# Designing a minibinder for glutathione-specific gamma-glutamylcyclotransferase, residue by residue

The target is glutathione-specific gamma-glutamylcyclotransferase from Rhodospirillales, possibly shown as one domain of the protein.

Target sequence: MKDEQEISVSRQGLERGDLHRMIAQSGWGHLLLDERQLAQSLASVRPPDDACWVFAYGSLLWNPLFDPVERRDARLAGYHRRFCFWIHAGRASPGHPGLMMGLMPGGTCRGQVLRIAPDRAAEELSLLWRREMVTGAYAPRLLPVATPQGVVRAVTFVANSRHPTFAGALAPERVAAAVAAAEGPLGRNSDYLWRTVDALRRLGIPDQGLERVARHLG

Starting sequence of the 63-residue minibinder: MSELDKVKEYNKKYLKVVEYFDQLDPEEVKDKEFMEATSRLIMRGTEEDIEKMLELLKKHFDK

Predicted structure:
């Protein structure tokens, strides 16, 4: 009975502007970036088409919305994954705000790098920016990322701590309470957590922070 | 040294930094020098920044 559309952003929905509309209708539309801002942001970090890697550490692990031509286990030095942004749309609502993951300074982060086909790079990066940079909560970077086959430079969305929705470092029980309560048109906030935790477990990636949050959910 | 050789050298040092960071307890390295070196590495990432980070990491783990 459960459909993948109930628990994830769909490519067609993103192309229609569904995420943009949800945020516009949430009362937080003043945070939306316009097409010019998205294009300028992308241009500032755009990798070569023949070496277009994206570092996946959250929903891109289980819902990348493109077919990568290559995946590698990956380690990013100097950042760690955590819930650090409030959200009011998508898997949340204005009355029941939820949380979104980002990369905060310190530690390491294990995930994957996903390679976009060279002839698809322009289209896929544009769609990726529409998804990830919809309110400018992240600061996109082109960063070195370690893989078993060597270092690649990967598009990486790290937290912009000056963004109005930045939550900082919340205690695991506070994160769990918010994630458990929040729901919106794209489904429950807790499904986002569980999908990410499940993806990390399948990859053999330990993440004590997310596991602590998950334990508080039960 | 060719540009390819410079990239290979940088990558070797970066991989070593990653290996050290994987073993690192963040609570053990909160001093200002370590934090500033980490910030320069992630913000700039020059060869000098990697060298400084490796110096501090080796000192920490060689105690």
């Amino acid at each position: 009975m459960k459909d993948e559309q109930e628990i994830s952003v769909s490519r067609q929905g993103l192309e229609r502007g569904d995420l943009h509309r949800m945020i516009a209708q949430s009362g937080w539309g003043h945070l939306l970036l316009d097409e010019r801002q998205l294009a300028q942001s992308l241009a500032s970090v755009r990798p070569p088409d023949d070496a277009c890697w994206v570092f996946a550490y959250g929903s891109l692990l289980w819902n990348p919305l493109f077919d990568p031509v290559e995946r590698r286990d990956a380690r990013l030095a100097g950042y760690h994954r955590r819930f650090c942004f409030w959200i009011h749309a998508g898997r949340a609502s204005p009355g029941h705000p939820g949380l979104m993951m980002g990369l905060m300074p310190g530690g390491t982060c294990r995930g994957q790098v996903l390679r976009i086909a060279p002839d698809r790079a322009a289209e896929e990066l544009s769609l990726l920016w529409r998804r990830e940079m919809v309110t400018g909560a992240y600061a996109p970077r082109l960063l070195p990322v370690a893989t078993p086959q060597g270092v690649v430079r990967a598009v990486t969305f790290v937290a912009n701590s000056r963004h109005p929705t930045f939550a900082g470092a919340l205690a695991p029980e506070r994160v769990a309470a918010a994630v458990a309560a929040a729901e919106g048109p794209l489904g429950r906030n807790s499904d986002y957590l569980w999908r990410t935790v499940d993806a990390l477990r399948r990859l053999g990636i330990p993440d004590q922070g997310l596991e602590r949050v998950a334990r508080h959910l039960g | 040294m060719s540009e390819l050789d410079k990239v290979k050298e940088y990558n070797k040092k970066y991989l070593k930094v990653v290996e050290y960071f994987d073993q690192l307890d963040p609570e053990e390295v909160k001093d200002k020098e370590f934090m500033e070196a980490t910030s320069r590495l992630i913000m700039r990432g020059t060869e000098e920044d990697i060298e400084k980070m490796l110096e501090l990491l080796k000192k920490h783990f060689d105690k």

Every structure and binding effect described here is a computational prediction; no laboratory measurement was used.

## Helix 1 facing Val151 and Ala77

Q: Trial 1 makes the mutation Asn11→Val in the binder's first helix. Asn11 packs against the target's Val151, a strand residue. Does a greasy side chain suit this spot better?

A: Computed binding goes down sharply, so the parent sequence, meaning the best design so far, stays as it is. The model cannot place Val11 with confidence. Valine should tolerate a valine neighbor, so the starting contact alone does not explain the drop; losing asparagine's polar amide may be part of it.

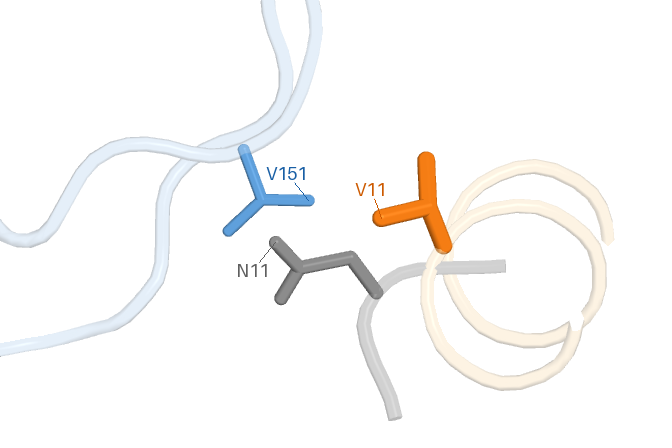
Asn11→Val beside the target's Val151, with the old side chain in gray, the new one in orange and the target in blue. Throughout, dashed lines are the polar contacts of just the one model drawn; the text follows the consensus of the predictions, so the two can differ.

Q: Trial 2 makes the mutation Tyr14→His, one helical turn further along. Tyr14's side chain hydrogen-bonds to the target's backbone at Ala77 and Pro144, and its ring packs against Ala77, Pro144, Val145 and Val151. Can histidine take over?

A: It is a much poorer predicted binder, and the parent sequence is unchanged. No reliable position emerges for His14. Histidine is aromatic too, but smaller and more polar, so it probably covers this largely nonpolar patch less well.

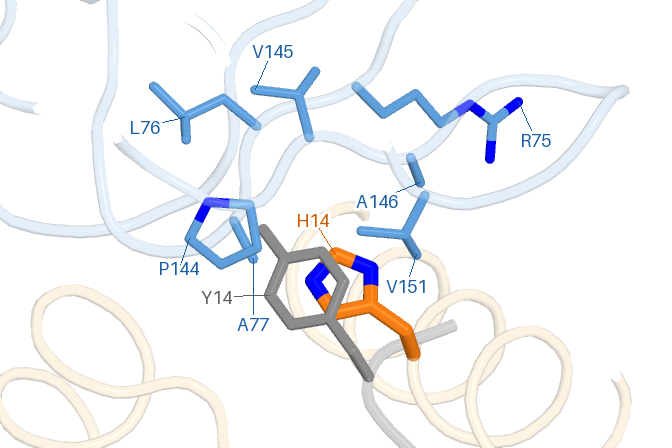
Tyr14→His, with the target's Ala77, Pro144, Val145 and Val151 among the residues drawn.

Q: Trial 3 combines Asn11→Val with Ile42→Tyr, in the binder's second helix. Asn11 packs on the target's Val151. Ile42 packs on Gly78, Tyr79 and Pro105, while its backbone hydrogen-bonds to Arg141. What does the pair do?

A: The pair is predicted to destabilize the complex strongly, and it is not carried forward. Neither new side chain is placed with confidence. Since Asn11→Val is already very unfavorable alone, this trial cannot say how much harm, if any, comes from the bulkier, more polar tyrosine at 42.

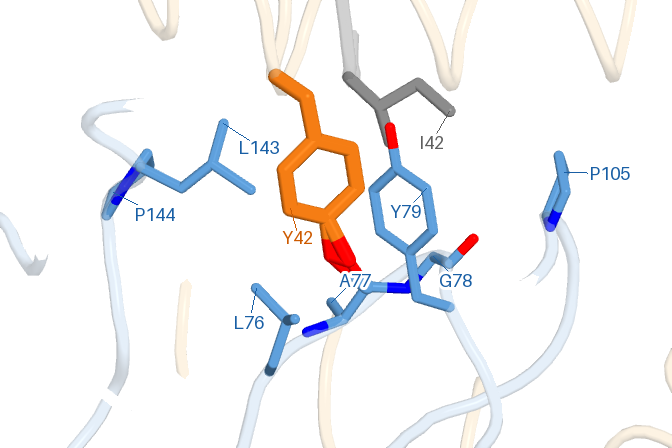
Ile42→Tyr near the target's Gly78, Tyr79, Pro105 and Pro144.

## Along helix 1, from Leu15 to Asp22

Q: Trial 4 makes the mutation Leu15→Lys. In the parent sequence, Leu15 packs against the target's Ala146 and Val151. Is a charge acceptable here?

A: The mutation is computed to be unfavorable, by a plain margin, and Leu15 stays. Lys15 has no dependable modelled contacts. A likely reason is that a positively charged side chain is a poor partner for two small nonpolar residues.

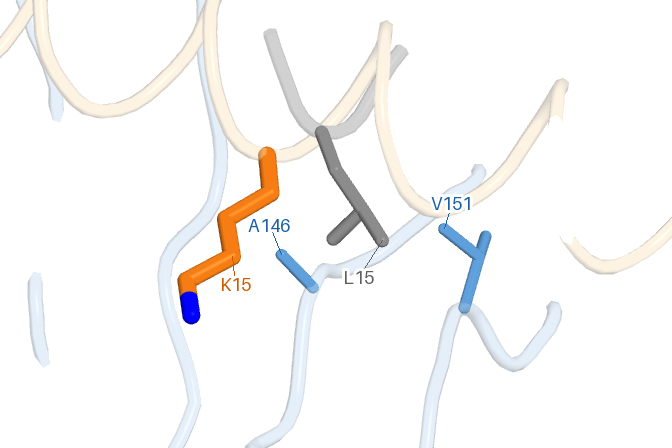
Leu15→Lys beside the target's Ala146 and Val151.

Q: Trial 5 pairs Tyr14→Trp with Phe21→Tyr. Tyr14 makes the hydrogen bonds and packing described in Trial 2; Phe21, two turns later, packs on the target's Ala77, Gly78 and Thr108. Both replacements remain aromatic. Is that enough?

A: Predicted binding falls by a wide margin, and the parent sequence is kept. The model is unsure of both new rings. Tryptophan is larger and lacks tyrosine's hydroxyl, while tyrosine adds a hydroxyl that phenylalanine lacks; either change could matter, and the trial does not separate them.

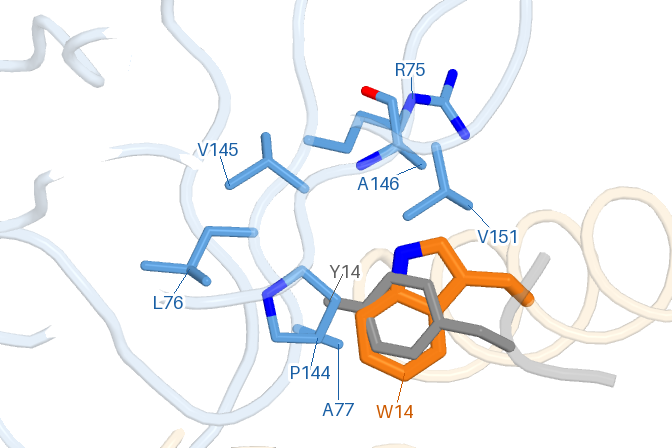
Tyr14→Trp, with the target's Ala77, Pro144, Val145 and Val151 among the residues drawn.

Q: Trial 6 makes the mutation Tyr14→Asp, replacing the ring that packs on Ala77, Pro144, Val145 and Val151 with a short acidic side chain. Can a charge serve where tyrosine makes hydrogen bonds?

A: This is predicted to be very harmful, so Tyr14 remains. Asp14 gains no contact that the model supports. It probably suffers from being small and charged against a mostly nonpolar surface.

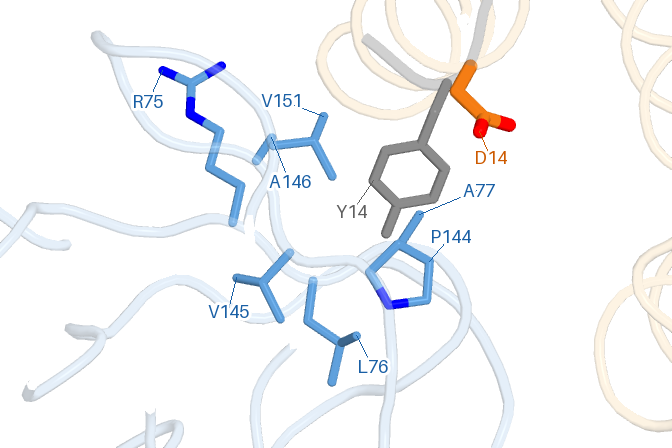
Tyr14→Asp laid onto the earlier design's pose, near the target's Ala77, Pro144 and Val151.

Q: Trial 7 makes the mutation Tyr14→Ala, which removes both the ring and the hydroxyl from the same contacts. How much does the complex depend on them?

A: Heavily, by this prediction: the variant is a far poorer predicted binder and the parent sequence stands. Ala14 has no trustworthy placement. Alanine is nonpolar, so polarity is not the problem; more likely it is too small to fill the space tyrosine occupies.

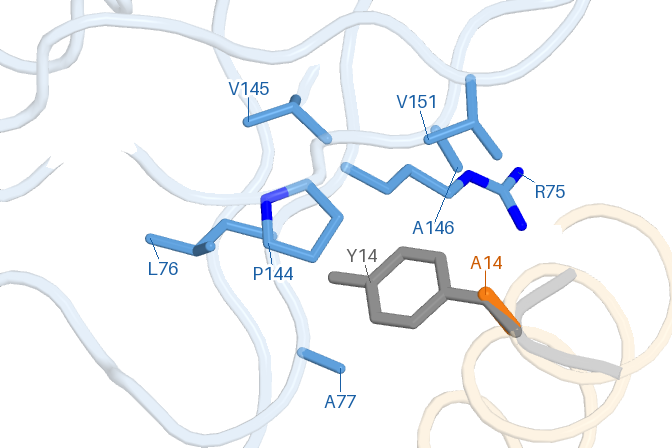
Tyr14→Ala laid onto the earlier design's pose, near the target's Ala77, Pro144 and Val151.

Q: Trial 8 joins Leu15→Asn and Asp22→Tyr. Leu15 packs on the target's Ala146 and Val151. Asp22, near the end of helix 1, forms a salt bridge with Arg75, packs against it, and hydrogen-bonds to Thr108. What happens when both change?

A: Computed binding drops steeply, and neither mutation is adopted. Both replacements lack a confident position. Asparagine gives up leucine's nonpolar character, and tyrosine cannot supply the negative charge that pairs with Arg75. Both losses are plausible causes, but their shares are unknown.

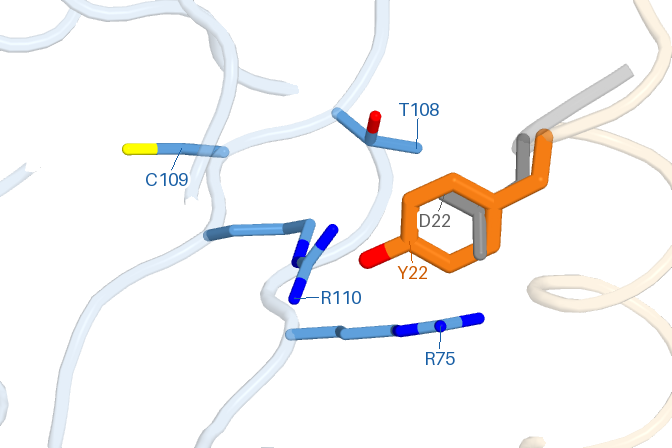
Asp22→Tyr laid onto the earlier design's pose, near the target's Arg75, Thr108 and Arg110.

## Helix 2 beside Arg141

Q: Trial 9 makes the mutation Met43→Ser in the binder's second helix. Met43's only listed contact is a hydrogen bond from its backbone to the target's Arg141. Does the side chain matter?

A: The mutation is predicted to be helpful, by a plain margin, and Ser43 enters the parent sequence. The backbone hydrogen bond to Arg141 is still there. The contacts therefore do not explain the gain; they suggest only that methionine's long nonpolar side chain is not needed here.

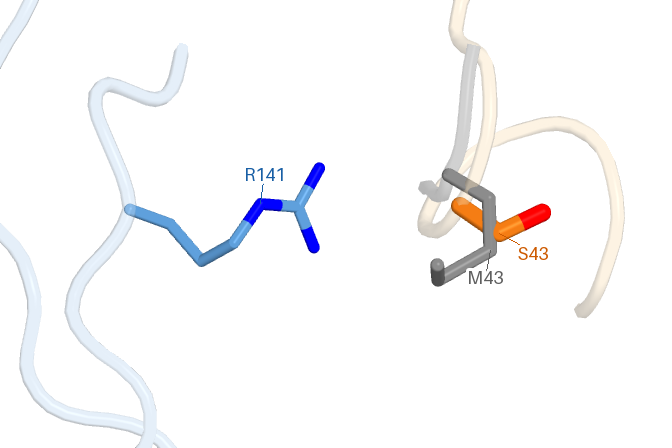
Met43→Ser beside the target's Arg141.

## Both helices around Gly78

Q: Trial 10, built on the Ser43 parent sequence, combines Val17→Phe with Phe21→His. Val17 only grazes the target's Ala77, while Phe21 packs on Ala77 and Thr108. Can the aromatic bulk move one turn back along the helix?

A: The double mutant is predicted to destabilize the complex by a large margin, leaving the parent sequence unchanged. Neither Phe17 nor His21 settles into a confident position. Histidine is smaller and more polar than phenylalanine, which may weaken the packing, but the extra bulk at 17 could be equally to blame.

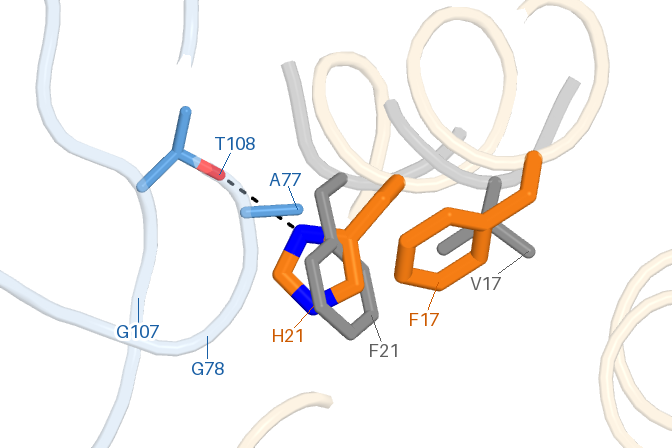
Val17→Phe and Phe21→His near the target's Ala77, Gly78, Gly107 and Thr108.

Q: Trial 11 makes Thr38→Asp and Ile42→Val, both in helix 2. Thr38 has only a slight contact with the target's Gly78. Ile42 packs on Gly78, Tyr79 and Pro105, and its backbone hydrogen-bonds to Arg141. Is this a gentle change?

A: Not in the prediction: the pair is computed to be highly unfavorable, and it is dropped. The modelled positions of Asp38 and Val42 are uncertain. Valine is only slightly smaller than isoleucine, and aspartate brings a new charge; the result cannot be assigned to either.

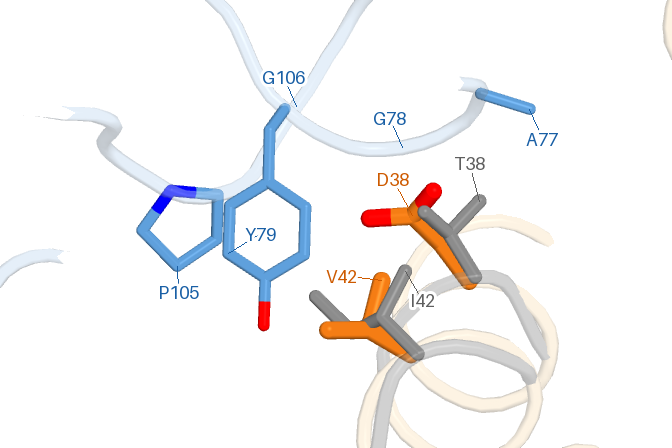
Thr38→Asp and Ile42→Val laid onto the earlier design's pose, near the target's Gly78, Tyr79 and Pro105.

## Position 14 and its neighbors

Q: Trial 12 combines Asn11→Met with Tyr14→Gln. Asn11 packs on the target's Val151; Tyr14 packs on Ala77, Pro144, Val145 and Val151 and hydrogen-bonds to the backbone of Ala77 and Pro144. Can the polar and nonpolar roles trade places?

A: Predicted binding is much poorer, so Asn11 and Tyr14 both stay. The model commits to no contacts for either replacement. Glutamine can hydrogen-bond but has no aromatic ring, a likely weakness; methionine, like valine in Trial 1, lacks asparagine's amide.

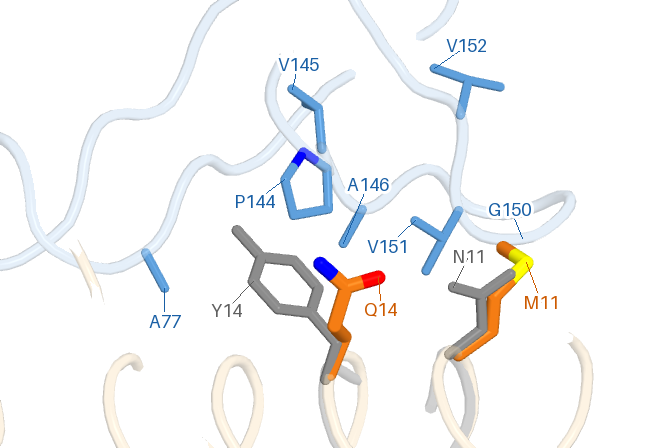
Asn11→Met and Tyr14→Gln laid onto the earlier design's pose, near the target's Ala77, Pro144 and Val151.

Q: Trial 13 returns to Tyr14→His, now with Ser43 in the parent sequence. Tyr14 has the same contacts as in Trial 2. Does the new background change the answer?

A: It does not: the mutation is again predicted to be very harmful, and the parent sequence holds. His14 still lacks a confident position. The earlier inference stands, that histidine's smaller, more polar ring is a weak substitute for tyrosine.

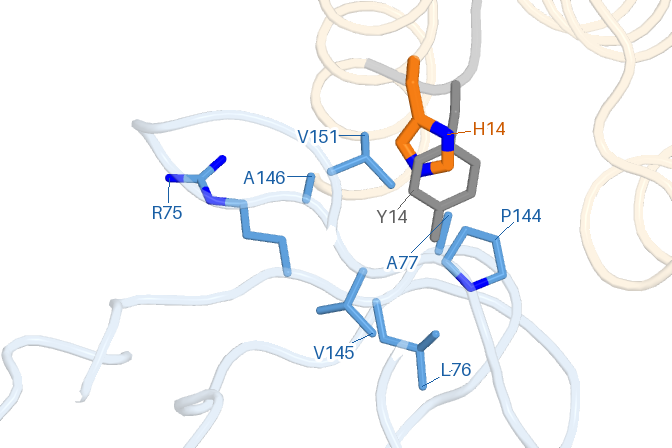
Tyr14→His in the Ser43 background, with the target's Ala77, Pro144 and Val151 among the residues drawn.

Q: Trial 14 makes the mutation Tyr14→Arg, trading the same packing and hydrogen bonds for a long, positively charged side chain. Is length what counts?

A: Length does not rescue it; computed binding goes down by a large margin, and Tyr14 is retained. Arg14 is not confidently placed. Its charge probably suits the alanine, proline and valines around this position poorly.

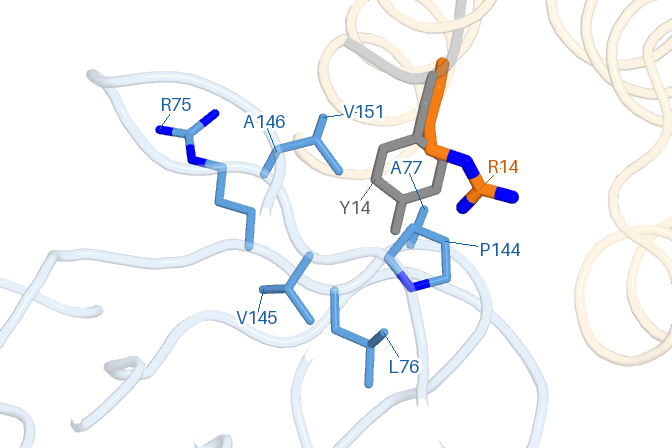
Tyr14→Arg, with the target's Ala77, Pro144, Val145 and Val151 among the residues drawn.

Q: Trial 15 pairs Tyr14→Lys with Asp22→Phe. Tyr14 still has its usual contacts, and Asp22 forms a salt bridge with the target's Arg75. What if one position gains a positive charge and the other loses its negative one?

A: The pair is a far weaker predicted binder and is not kept. Neither side chain has a dependable pose. Lysine lacks the aromatic ring, and phenylalanine cannot form a salt bridge with Arg75; both may contribute, in unknown proportion.

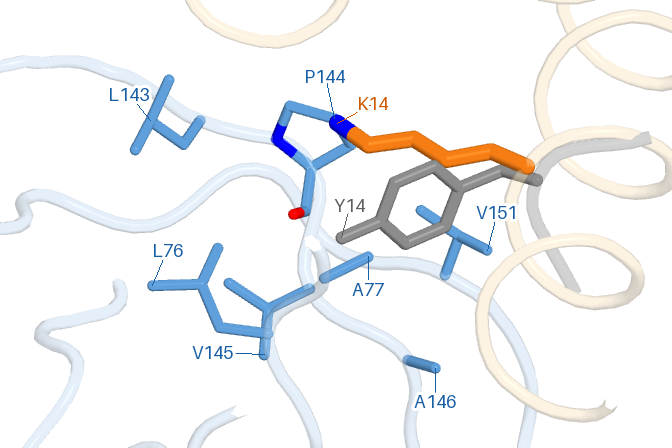
Tyr14→Lys laid onto the earlier design's pose, near the target's Ala77, Pro144, Val145 and Val151.

## The connecting loop and helix 2

Q: Trial 16 makes Asp25→Gly, in the loop between the helices, and Ser39→Glu, in helix 2. Neither old residue has a steady contact with the target. Can positions at the margin matter?

A: Together they are predicted to stabilize the complex by a large margin, and both join the parent sequence. Glu39 forms a salt bridge with the target's Arg141, a natural pairing of opposite charges, while Gly25 lightly touches Gly107. The binder also shifts. Asn11 now packs on Gly150 and its side chain hydrogen-bonds to the backbone of Val151, and Pro26 packs on His80. Tyr14, in turn, loses its hydrogen bonds and its packing on Ala77. The new salt bridge is a likely contributor, but the two mutations are never tested apart.

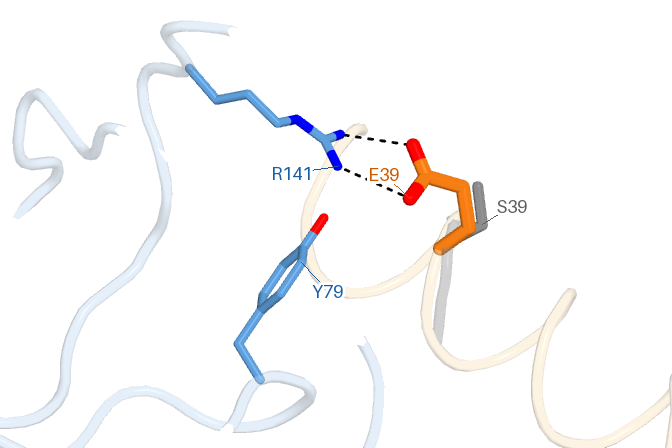
Ser39→Glu near the target's Tyr79 and Arg141, with the old binder laid onto the new pose.

Q: Trial 17 adds Leu15→His and Gly25→Tyr to this shifted parent sequence. Leu15 now makes only a slight contact with the target's Arg75, and Gly25 a slight one with Gly107. Is there room for larger or more polar side chains?

A: The combination is computed to be strongly unfavorable, and the parent sequence is untouched. His15 and Tyr25 both lack confident positions. Such light contacts do not account for so large a loss. Tyrosine's bulk in place of glycine is one possible cause, the loss of nonpolar leucine another.

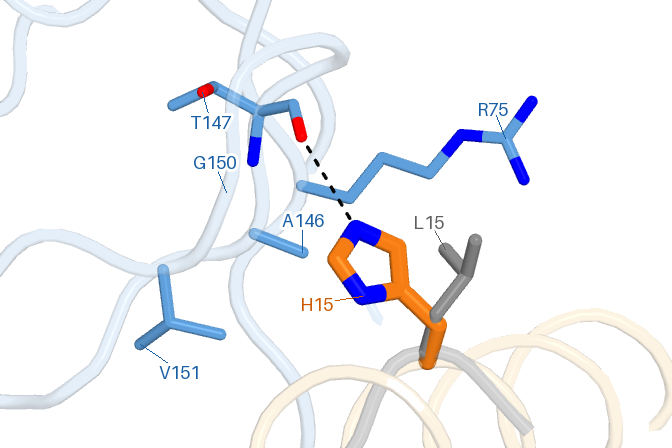
Leu15→His near the target's Arg75, Ala146, Gly150 and Val151.

Q: Trial 18 makes Leu24→Lys and Glu27→Met, both in the loop. Leu24 lightly touches the target's Gly107, and Glu27 forms a salt bridge with Arg82. Does the loop tolerate a reversal of its chemistry?

A: Predicted binding is far poorer, and both mutations are set aside. The model gives neither residue a reliable contact. Methionine has no charge to pair with Arg82, which probably costs something; the effect of Lys24 cannot be separated.

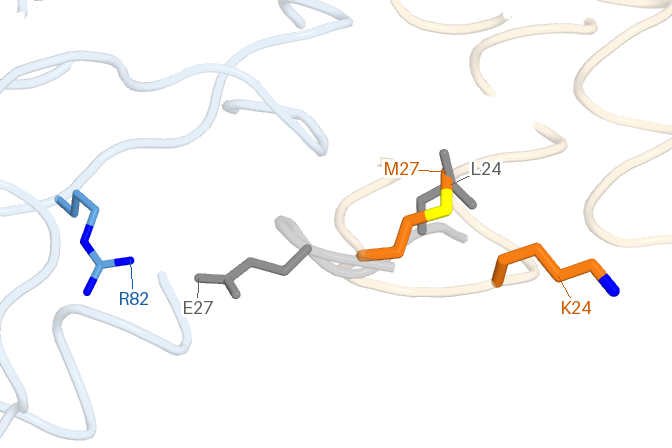
Leu24→Lys and Glu27→Met laid onto the earlier design's pose, near the target's Arg82.

## The resulting interface

The best design overall is the one from Trial 16, carrying Asp25→Gly, Ser39→Glu and Met43→Ser. It is predicted to bind far better than the starting sequence.

Final binder sequence: MSELDKVKEYNKKYLKVVEYFDQLGPEEVKDKEFMEATERLISRGTEEDIEKMLELLKKHFDK

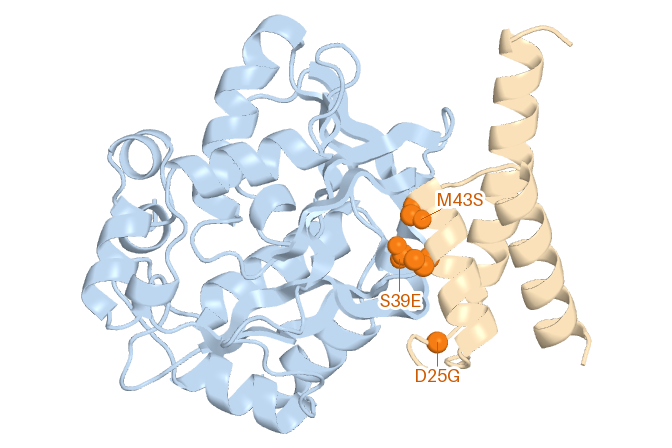
The whole final complex, with the target in pale blue, the binder in pale orange and the side chains that differ from the start as orange spheres.

## What this target wants from a binder

The predictions favor a nonpolar and aromatic core ringed by acidic side chains. At position 14 they favor tyrosine: histidine, aspartate, alanine and arginine all fail alone, and tryptophan, glutamine and lysine fail in pairs. In the final model Tyr14 packs on the target's Pro144 and Val151 without its earlier hydrogen bonds, so its size and ring may matter most.

Asparagine is favored at 11, where valine alone is much worse and the final model shows a hydrogen bond to the backbone of Val151. Leucine is favored at 15, with lysine the only replacement tested alone. Phe21, packed on Ala77, Gly78 and Thr108, and Ile42, packed on Tyr79, Leu143 and Pro144, also appear worth keeping, though they change only in pairs.

The target's arginines call for negative charge. In the final model Asp22 pairs with Arg75 and Arg110, Glu27 with Arg82, and Glu39 with Arg141. The support is tentative, because each of these positions changes only alongside another. Gly25 carries the same doubt, while serine at 43 is favored on its own evidence.

What the predictions advise against is placing charge or too little bulk at position 14, putting lysine at 15, and, more tentatively, removing the acids that face arginines.